# Side-chain replacements in a nanobody against a TonB-like protein

The target was a TonB-like protein from Altererythrobacter.

Target sequence: MKNSIRKAISAFFVGSLMVVPALSQDIIVEPKRTTVNTFIENVSNDLDDQLRNVRMNSMSLYGGVAQVRFHVDEDGNPTDVWFYKKARDRQVNRIAVNAINRLEGIDLASIGYPEDTVIQANVVIATTRGQGDRLLKKLDRDEQARLAAAQPNDRVVLALMVQR

Starting nanobody, numbered sequentially along the chain: EVQLVESGGGLVQPGGSLRLSCAASGSISRFYGMAWYRQAPGKGRELVAGISRYGFTKYADSVKGRFTISRDNAKNTLYLQMNSLRPEDTAVYYCAFSHLMDIANLDEAYWGQGTLVTVSS

Modelled complex:
């Protein structure tokens, strides 16, 4: 969201003087901060949009789940993209990676996470509603098990789920 | 932003039942994780039950078999059916909604204000 900025805020207190800078122009720039909740929602929505922009051959599509991991560089771009688990359908894998490579503006610093944080995109592509439901339920169970087994000092993995 | 309002708490005798509701100001199907937590006096907030968007559920050991979490997406409401209530179930119960996938640990969730459940003779 945004930003900023808008407005400022007046907050004063202490047994001391509080100062409210003038907002007549963009003099006060509040640092952009966001919650992990908002961050995951934003990345998920962007990935969903990119998934819809990748070309797909529906006549040869079997569907499946691709679990793709990546880092984010200082400019907000995905780097070091790799599979945690591939789908059997190569088209699913291609669509997932292509969509991830189109993401930009991912601001990991805004949630205060380490630079080596891994983002895991769980991408589900299904040919029918029934297939989709089965894939999502299995993925959900598997991911809950993985999360339960995570150790406190393991590398941070932020997981999200999108379906096309 | 979503606003969550819990209801259904009250005073009940041991062995009794209550159904808690958490009404959301918007669509609950947007969230991945939904959960009930509780906080007894002098204790930290603990998970009671969680449910994912896709139906995976988790319960605290102390409530398994007695409590059931469910949701109604059409009514944008999360429920907790509490049966066979015990004095140790006395707590303020909170609902929590999150986009995070870890339903057992909903840090930075959206929280309701809580509803008091008292189980006492």
């Amino acid at each position: 969201m945004k930003n900023s900025i808008r407005k400022a805020i007046s907050a004063f207190f202490v047994g001391s003087l509080m100062v409210v800078p003038a907002l007549s122009q963009d003099i006060i720039v509040e640092p952009k901060r966001t919650t992990v909740n908002t961050f995951i929602e934003n990345v998920s929505n962007d990935l969903d949009d990119q998934l819809r922009n990748v070309r797909m051959n529906s006549m040869s599509l079997y569907g499946g789940v691709a679990q793709v991991r990546f880092h984010v560089d200082e400019d907000g771009n995905p780097t070091d993209v790799w599979f945690y688990k591939k789908a059997r359908d190569r088209q699913v894998n291609r669509i997932a990676v292509n969509a991830i490579n189109r993401l930009e503006g991912i601001d990991l610093a805004s949630i205060g996470y380490p630079e080596d944080t891994v983002i895991q995109a769980n991408v589900v592509i299904a040919t029918t509603r029934g297939q989709g439901d089965r894939l999502l339920k299995k993925l959900d169970r598997d991911e809950q098990a993985r999360l339960a087994a995570a150790q406190p000092n393991d590398r941070v993995v932020l997981a999200l789920m999108v379906q096309r | 932003e979503v606003q969550l309002v819990e209801s259904g708490g009250g005073l009940v005798q041991p062995g009794g039942s209550l159904r808690l509701s958490c009404a959301a100001s918007g669509s609950i199907s947007r969230f991945y994780g939904m959960a009930w937590y509780r906080q007894a006096p002098g204790k930290g907030r603990e998970l009671v039950a969680g449910i994912s968007r896709y139906g995976f559920t988790k319960y605290a050991d102390s409530v398994k078999g007695r409590f059931t979490i469910s949701r109604d997406n059409a009514k944008n409401t999360l429920y907790l059916q509490m049966n066979s209530l015990r004095p140790e179930d006395t707590a303020v119960y909170y609902c929590a909604f999150s986009h995070l996938m870890d339903i057992a640990n909903l840090d930075e969730a959206y929280w309701g204000q809580g509803t008091l459940v008292t189980v006492s003779s």

All structures and effects described here were computed, and none was measured by experiment.

## Step 1. Y32W + G55D + D102I

In the binder's CDR1, Tyr32 hydrogen-bonded to target Asp140 and lay against Met161. Gly55 in CDR2 grazed target Asp140, and Asp102 in CDR3 rested on target Leu147. The Y32W + G55D + D102I variant was predicted to bind about equally well, and the starting sequence remained the working design.

Trp32 gave up the hydrogen bond but covered target Leu136, Asp140 and Met161, while Asp55 and Ile102 touched what their predecessors had. Neighboring CDR2 contacts were reshuffled, so gains and losses may have cancelled.

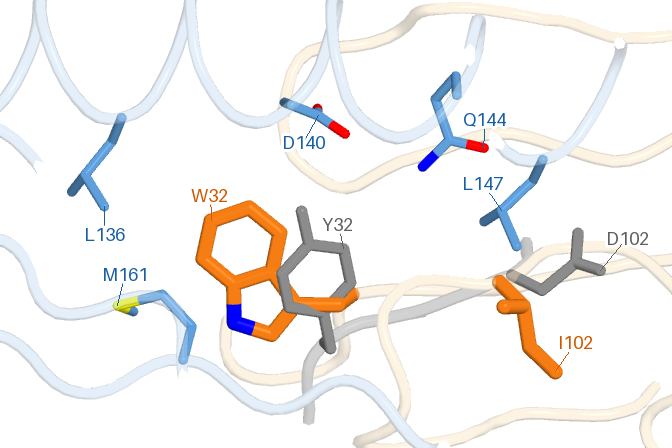
Y32W and D102I near target Leu136, Asp140, Leu147 and Met161, with old side chains gray, new ones orange and target residues blue. Dashes in these pictures mark polar contacts in a single prediction; some don't hold up in repeat predictions, and the text doesn't count them.

## Step 2. S52T + Y54F + M101F

In CDR2, Ser52 hydrogen-bonded to target Asp140, and Tyr54 covered target Leu136, Asp140 and Met161. Met101 in CDR3 nestled against target Glu143 and the strand Ala159–Met161, with a backbone hydrogen bond to Gln144. With S52T + Y54F + M101F in place, the binder underperformed the working design in the prediction.

The old contacts survived, Thr52 added packing on target Asp140 and Gln144, and Phe54 reached target Lys137. The contacts did not explain the decline.

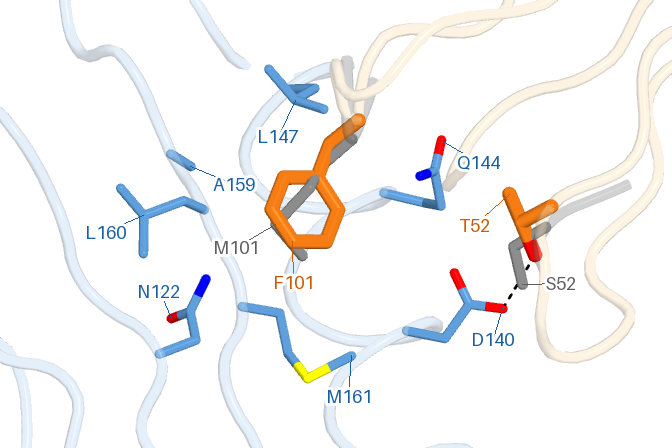
M101F and S52T near target Asp140, Gln144 and Ala159–Met161.

## Step 3. S52Y + F97Y + L100I

Binder Ser52 bonded to target Asp140, while in CDR3 Phe97 brushed target Asn37 and Leu100 leaned on target Val36. Predicted engagement of the target by the S52Y + F97Y + L100I variant waned sharply.

No reliable complex emerged. A tyrosine ring may have overcrowded the serine's site, but no replacement could be blamed individually.

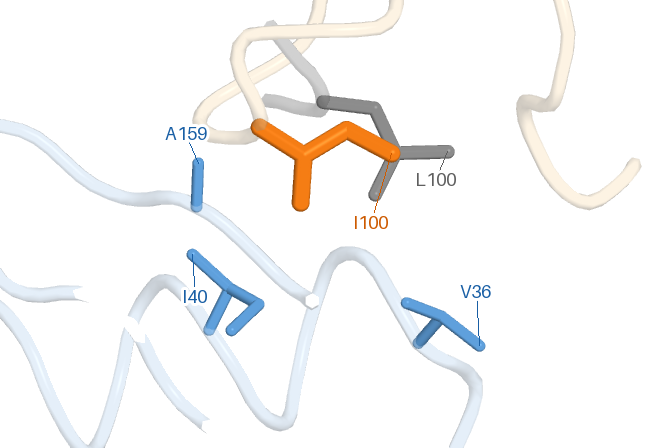
L100I near target Val36, Ile40 and Ala159.

## Step 4. M101F + A109Y + Y110F

Within CDR3, Met101 lay along target Ala159–Met161, Ala109 skimmed target Asn37, and Tyr110 packed against that same asparagine. The M101F + A109Y + Y110F variant was predicted to bind less well.

The binder adopted a different pose. Phe101 left the strand for target Leu147, Phe110 spread over target Asn37, Thr38 and Glu41, and Tyr109 stayed peripheral. Losing the strand contacts may have outweighed the additions.

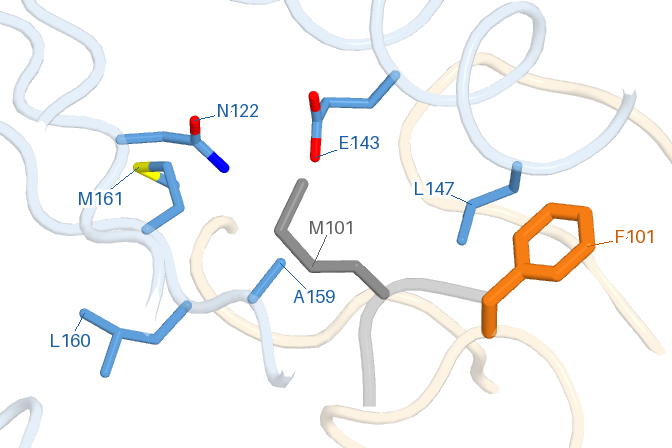
M101F near target Glu143, Leu147 and Ala159–Met161.

## Step 5. F56R

The ring of Phe56 in CDR2 rested on target Arg141 and Gln144, and its backbone hydrogen-bonded to Asp140. With F56R in place, the modelled binder fell far short of the working design.

It could not be placed on the target with confidence. Arginine plausibly removed a flat packing surface while bringing a positive charge close to that of target Arg141.

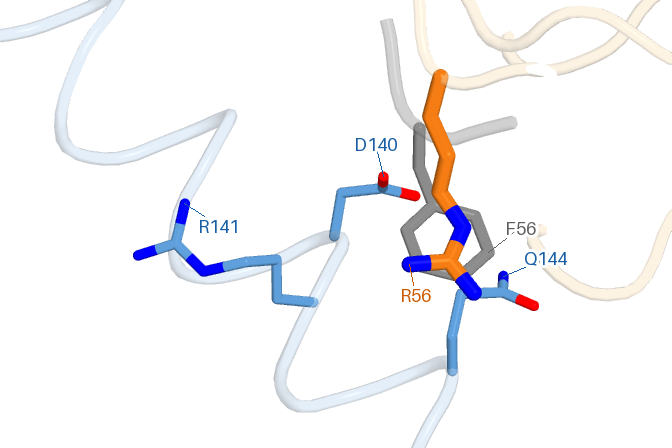
F56R near target Asp140, Arg141 and Gln144.

## Step 6. F56L

Leucine next replaced the binder's Phe56 ring over target Arg141 and Gln144. Computed engagement by the F56L variant weakened.

Leu56 touched target Asp140, Arg141 and Gln144 but lost the backbone hydrogen bond, and a new bond from binder His99 to target Glu41 did not compensate. A branched hydrocarbon probably suited these long polar side chains less well than an aromatic face.

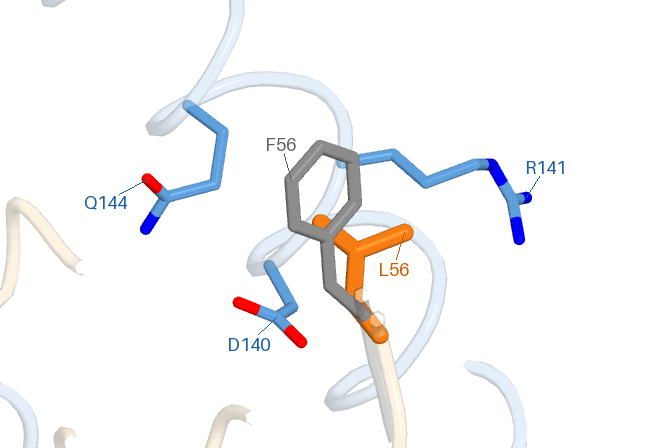
F56L near target Asp140, Arg141 and Gln144.

## Step 7. Y110S

Tyr110, at the end of CDR3, lay against target Asn37. The Y110S variant was predicted to bind much worse.

Ser110 and the backbone of binder Phe97 formed hydrogen bonds to that asparagine, while binder Glu108 lost its own. Binder Leu100 and Met101 also gained contacts with target Leu158 and Ala159, respectively. These additions apparently could not replace the ring, which may have both covered the target and braced the loop.

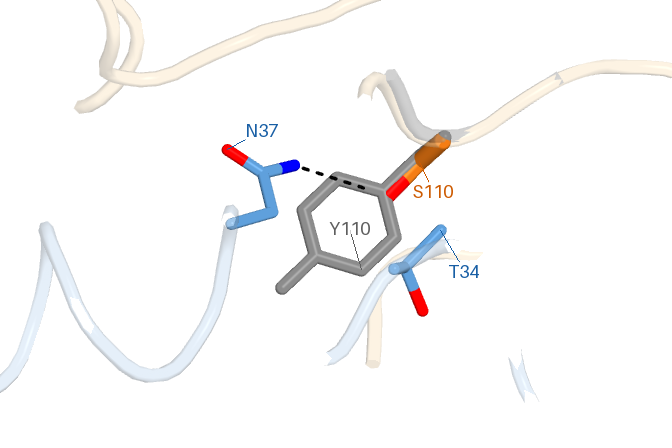
Y110S near target Thr34 and Asn37, with the old binder laid onto the new pose.

## Step 8. H99S

His99 in CDR3 sat against a target helix at Asn37, Ile40 and Glu41, with a backbone hydrogen bond to Asn37. With H99S in place, the binder was predicted to outperform the working design, and it took over that role.

Ser99 retained these contacts and added a hydrogen bond to target Glu41. A small hydroxyl-bearing side chain probably fitted against the helix more comfortably than an imidazole ring.

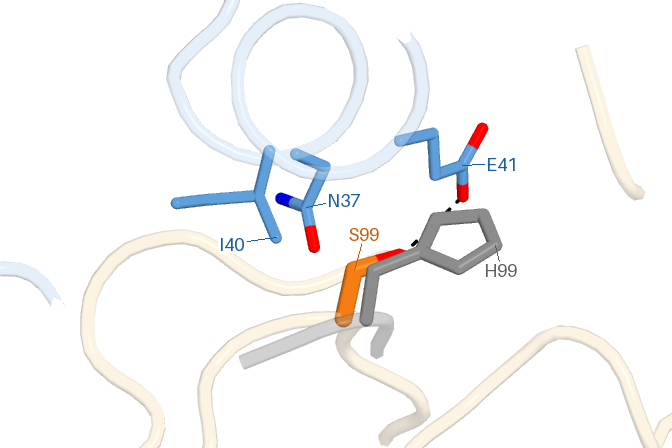
H99S near target Asn37, Ile40 and Glu41.

## Step 9. Y32L

Binder Tyr32 spanned target Asp140 and Met161, hydrogen-bonding to the first and packing against the second. Predicted engagement by the Y32L variant waned.

Leu32 lost the bond and scarcely reached the methionine. Binder Phe56 also lost its backbone bond to target Asp140, and binder Met101 slipped off target Leu160. Since tryptophan had been tolerated in step 1, albeit with other replacements, aromatic reach may have mattered as much as the hydroxyl.

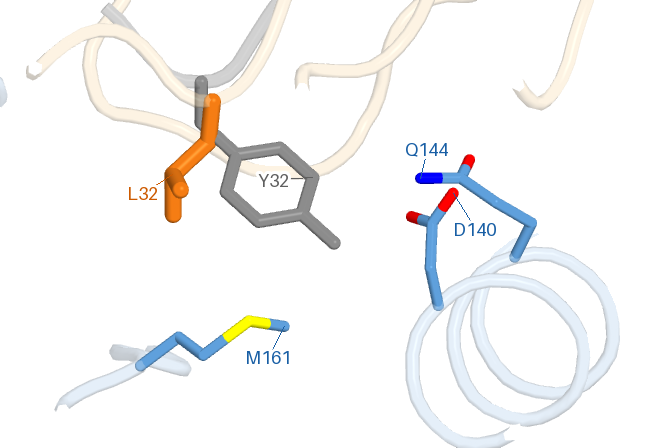
Y32L near target Asp140, Gln144 and Met161.

## Step 10. Y32K + M101Y + I103T

Binder Tyr32 bridged target Asp140 and Met161, and Met101 contacted target Glu143, Gln144, Ala159 and Leu160. Ile103 in CDR3 leaned on target Gln144. The Y32K + M101Y + I103T variant was expected to bind far worse.

The model found no convincing arrangement. Disturbing several neighboring packing residues together may have been too much, although their separate costs remained unknown.

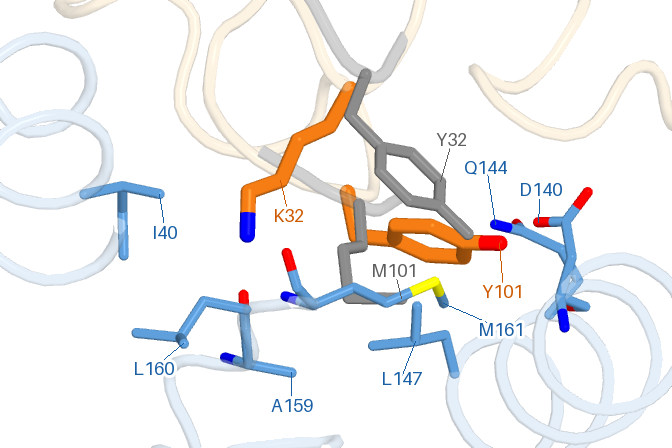
M101Y and Y32K near target Asp140, Gln144 and Ala159–Met161, with the variant laid onto the earlier design's pose.

## Step 11. S99T

Binder Ser99 touched target Asn37, Ile40 and Glu41, bonding to Asn37 through its backbone and to Glu41 through its hydroxyl. With S99T in place, the binder roughly matched the working design in the prediction, and serine was retained.

Thr99 kept the packing but traded the bond to target Glu41 for further bonding to Asn37. The site seemed to accept either small alcohol, without requiring one particular partner.

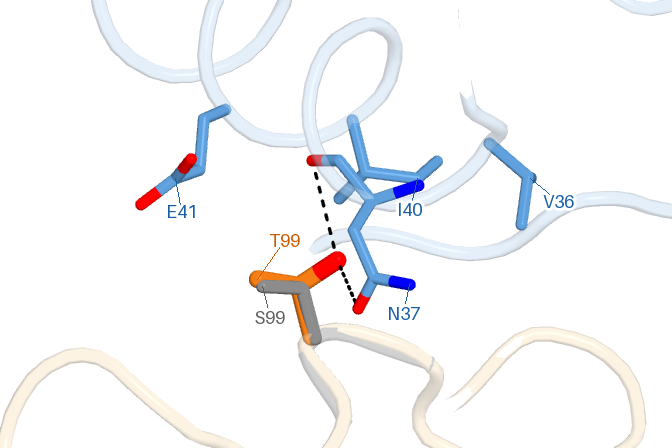
S99T near target Asn37, Ile40 and Glu41.

## Step 12. F56Y

Binder Phe56, lying over target Arg141 and Gln144, gained a hydroxyl. Computed engagement by the F56Y variant persisted essentially unchanged, and phenylalanine stayed.

Tyr56 reproduced the packing and the backbone bond to target Asp140, while its hydroxyl found no partner on the target. Set beside arginine and leucine, this suggested that the six-membered ring was the useful feature.

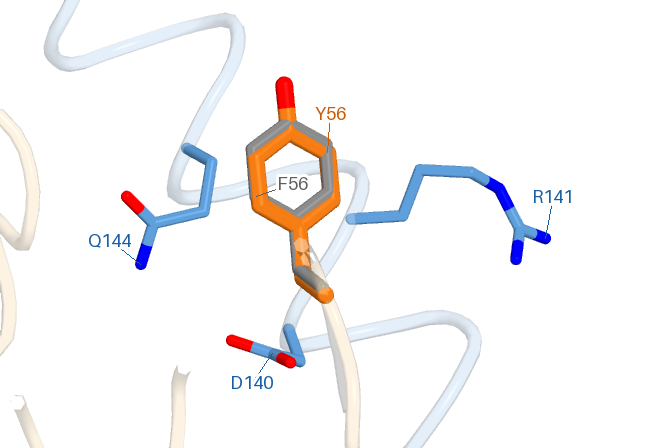
F56Y near target Asp140, Arg141 and Gln144.

## Step 13. F31I

Phe31 in CDR1 made only glancing contact with target Glu41. The F31I variant was predicted to bind better and became the working design.

Ile31 had no lasting contact with the target, and binder Ser99 stopped packing against target Glu41. Binder Arg30, however, now lay against target Glu41 and Ser44 and hydrogen-bonded to Asn45. The benefit was probably indirect, with removal of the ring letting the neighboring arginine settle onto the helix.

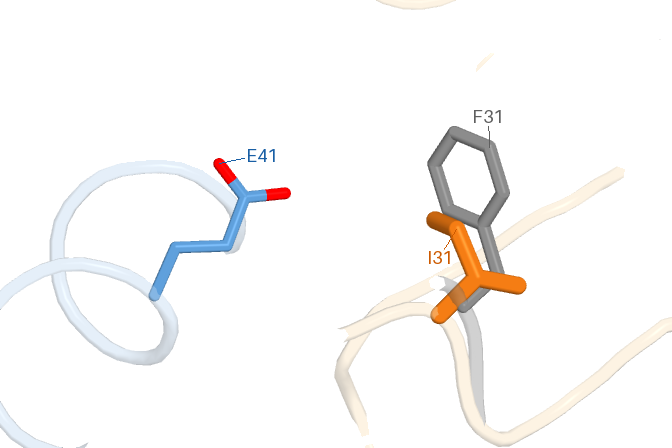
F31I near target Glu41.

## Step 14. E108N

Glu108 in CDR3 rested on target Val36 and bonded through its backbone to Asn37. With E108N in place, the binder was predicted to underperform the working design.

Asn108 made the same contacts, so they offered no explanation. The lost negative charge or the shorter side chain may have contributed.

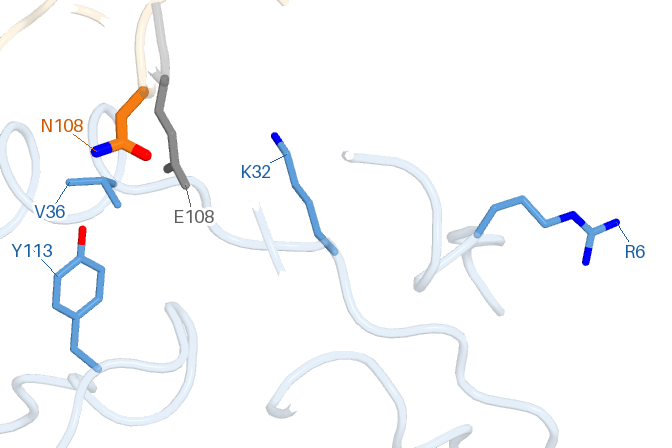
E108N near target Arg6, Lys32 and Val36.

## Step 15. Y54F

Binder Tyr54 covered target Leu136, Asp140 and Met161. Modelled engagement by the Y54F variant diminished.

Phe54 touched the same residues, while binder Tyr32 gained a hydrogen bond to target Gln144 and binder Ser99 regained packing on target Glu41. The tyrosine hydroxyl thus seemed useful, for reasons the contacts did not reveal.

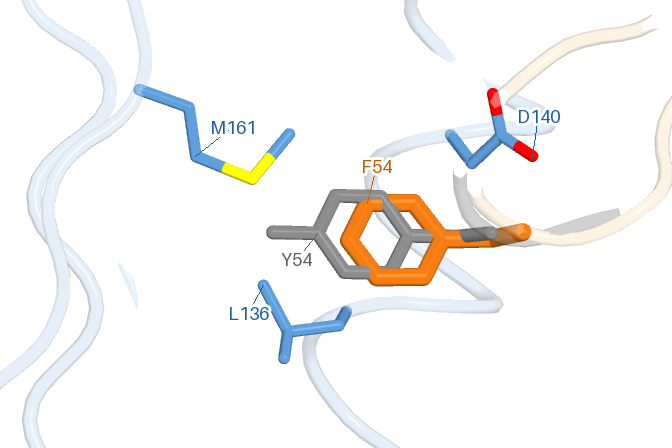
Y54F near target Leu136, Asp140 and Met161.

## Step 16. Y54F + F56N + M101L

The binder's Tyr54 and Phe56 flanked target Asp140, and its Met101 reached target Glu143, Ala159 and Leu160. The Y54F + F56N + M101L variant was predicted to bind worse.

Phe54 kept its contacts, and Leu101 added target Met161 to those of methionine, but Asn56 held only target Gln144. Y54F had already been unfavorable alone, and losing the ring at 56 probably hurt too, leaving the effect of Leu101 unresolved.

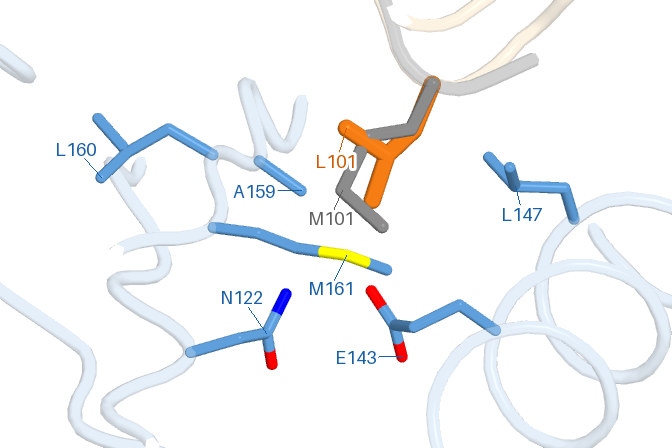
M101L near target Glu143 and Ala159–Met161.

## Step 17. R30T + Y54P + F56W

Binder Arg30 ran along target Glu41, Ser44 and Asn45, hydrogen-bonding to the latter two and forming a salt bridge with Asp48. Binder Tyr54 and Phe56 lay on either side of target Asp140. With R30T + Y54P + F56W in place, the binder trailed far behind the working design in the prediction.

Thr30 reached only target Glu41, Pro54 exchanged target Met161 for Lys137, and Trp56 retained only target Gln144. CDR3 lost hydrogen bonds as well. The damage was probably shared among the loops and could not be assigned to one replacement.

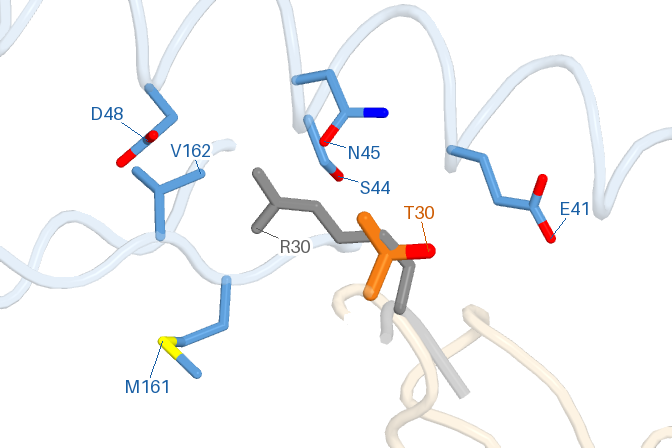
R30T near target Glu41, Ser44, Asn45 and Asp48.

## Step 18. S52T + A104R + E108N

Binder Ser52 bonded to target Asp140, Ala104 in CDR3 had no persistent target contact, and Glu108 touched target Val36 and Asn37. Predicted engagement by the S52T + A104R + E108N variant intensified, and it became the working design.

Thr52 kept the hydrogen bond and added packing against target Asp140 and Gln144, while binder Ile103 withdrew from Gln144. Arg104 lay along target Leu147 and hydrogen-bonded to its backbone, and Asn108 preserved the glutamate's contacts. Because E108N alone had been unfavorable, the gain probably came from Thr52, Arg104 or the combination, although neither was tested singly.

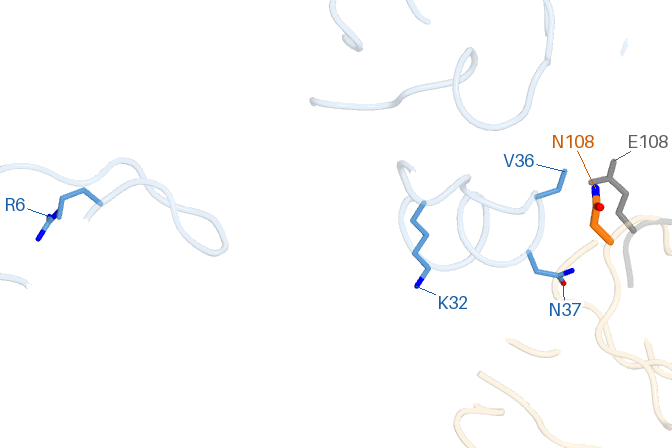
E108N near target Arg6, Lys32, Val36 and Asn37.

## The resulting design

The best design overall carried F31I + S52T + H99S + A104R + E108N. It was predicted to bind far better than the starting nanobody, with a confidently modelled interface.

Its sequence: EVQLVESGGGLVQPGGSLRLSCAASGSISRIYGMAWYRQAPGKGRELVAGITRYGFTKYADSVKGRFTISRDNAKNTLYLQMNSLRPEDTAVYYCAFSSLMDIRNLDNAYWGQGTLVTVSS

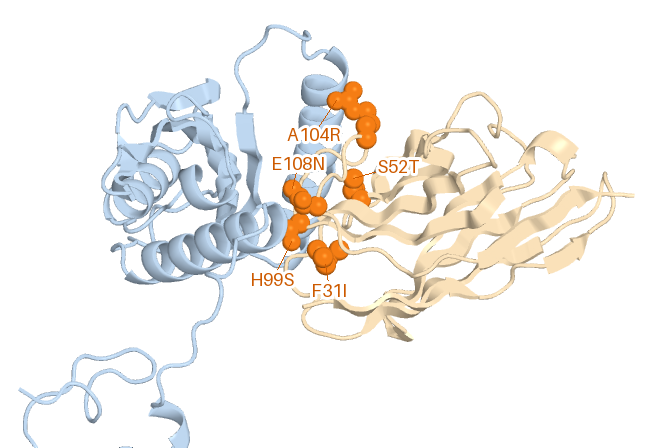
The whole final complex, with the target pale blue, the binder pale orange and side chains that differ from the start as orange spheres.

## What the predictions favored

Around target Asp140 and the adjoining strand, the predictions favored an aromatic cluster on the binder: tyrosine at 32 and 54, and phenylalanine or tyrosine at 56. Serine or threonine at binder position 52 supplied a hydrogen bond to the aspartate. Methionine at 101 remained the best-supported partner for target Ala159–Met161. Every alternative there fared worse, though always alongside other replacements.

Along the target helix from Val36 to Asp48, the predictions favored a small hydroxyl-bearing residue at binder position 99 and a ring at 110, with binder Ser98 bonding to target Asn37 and Leu100 packing on target Val36 and Ile40. Isoleucine at 31 apparently let binder Arg30 reach target Asn45 and Asp48. Arginine at 104 extended the interface at target Leu147, although its individual value was unproven.

The replacements to avoid, on these predictions, were leucine at 32, phenylalanine at 54, arginine or leucine at 56, serine at 110, and asparagine at 108 on its own. Extra hydrogen bonds did not make up for the loss of a well-placed aromatic ring.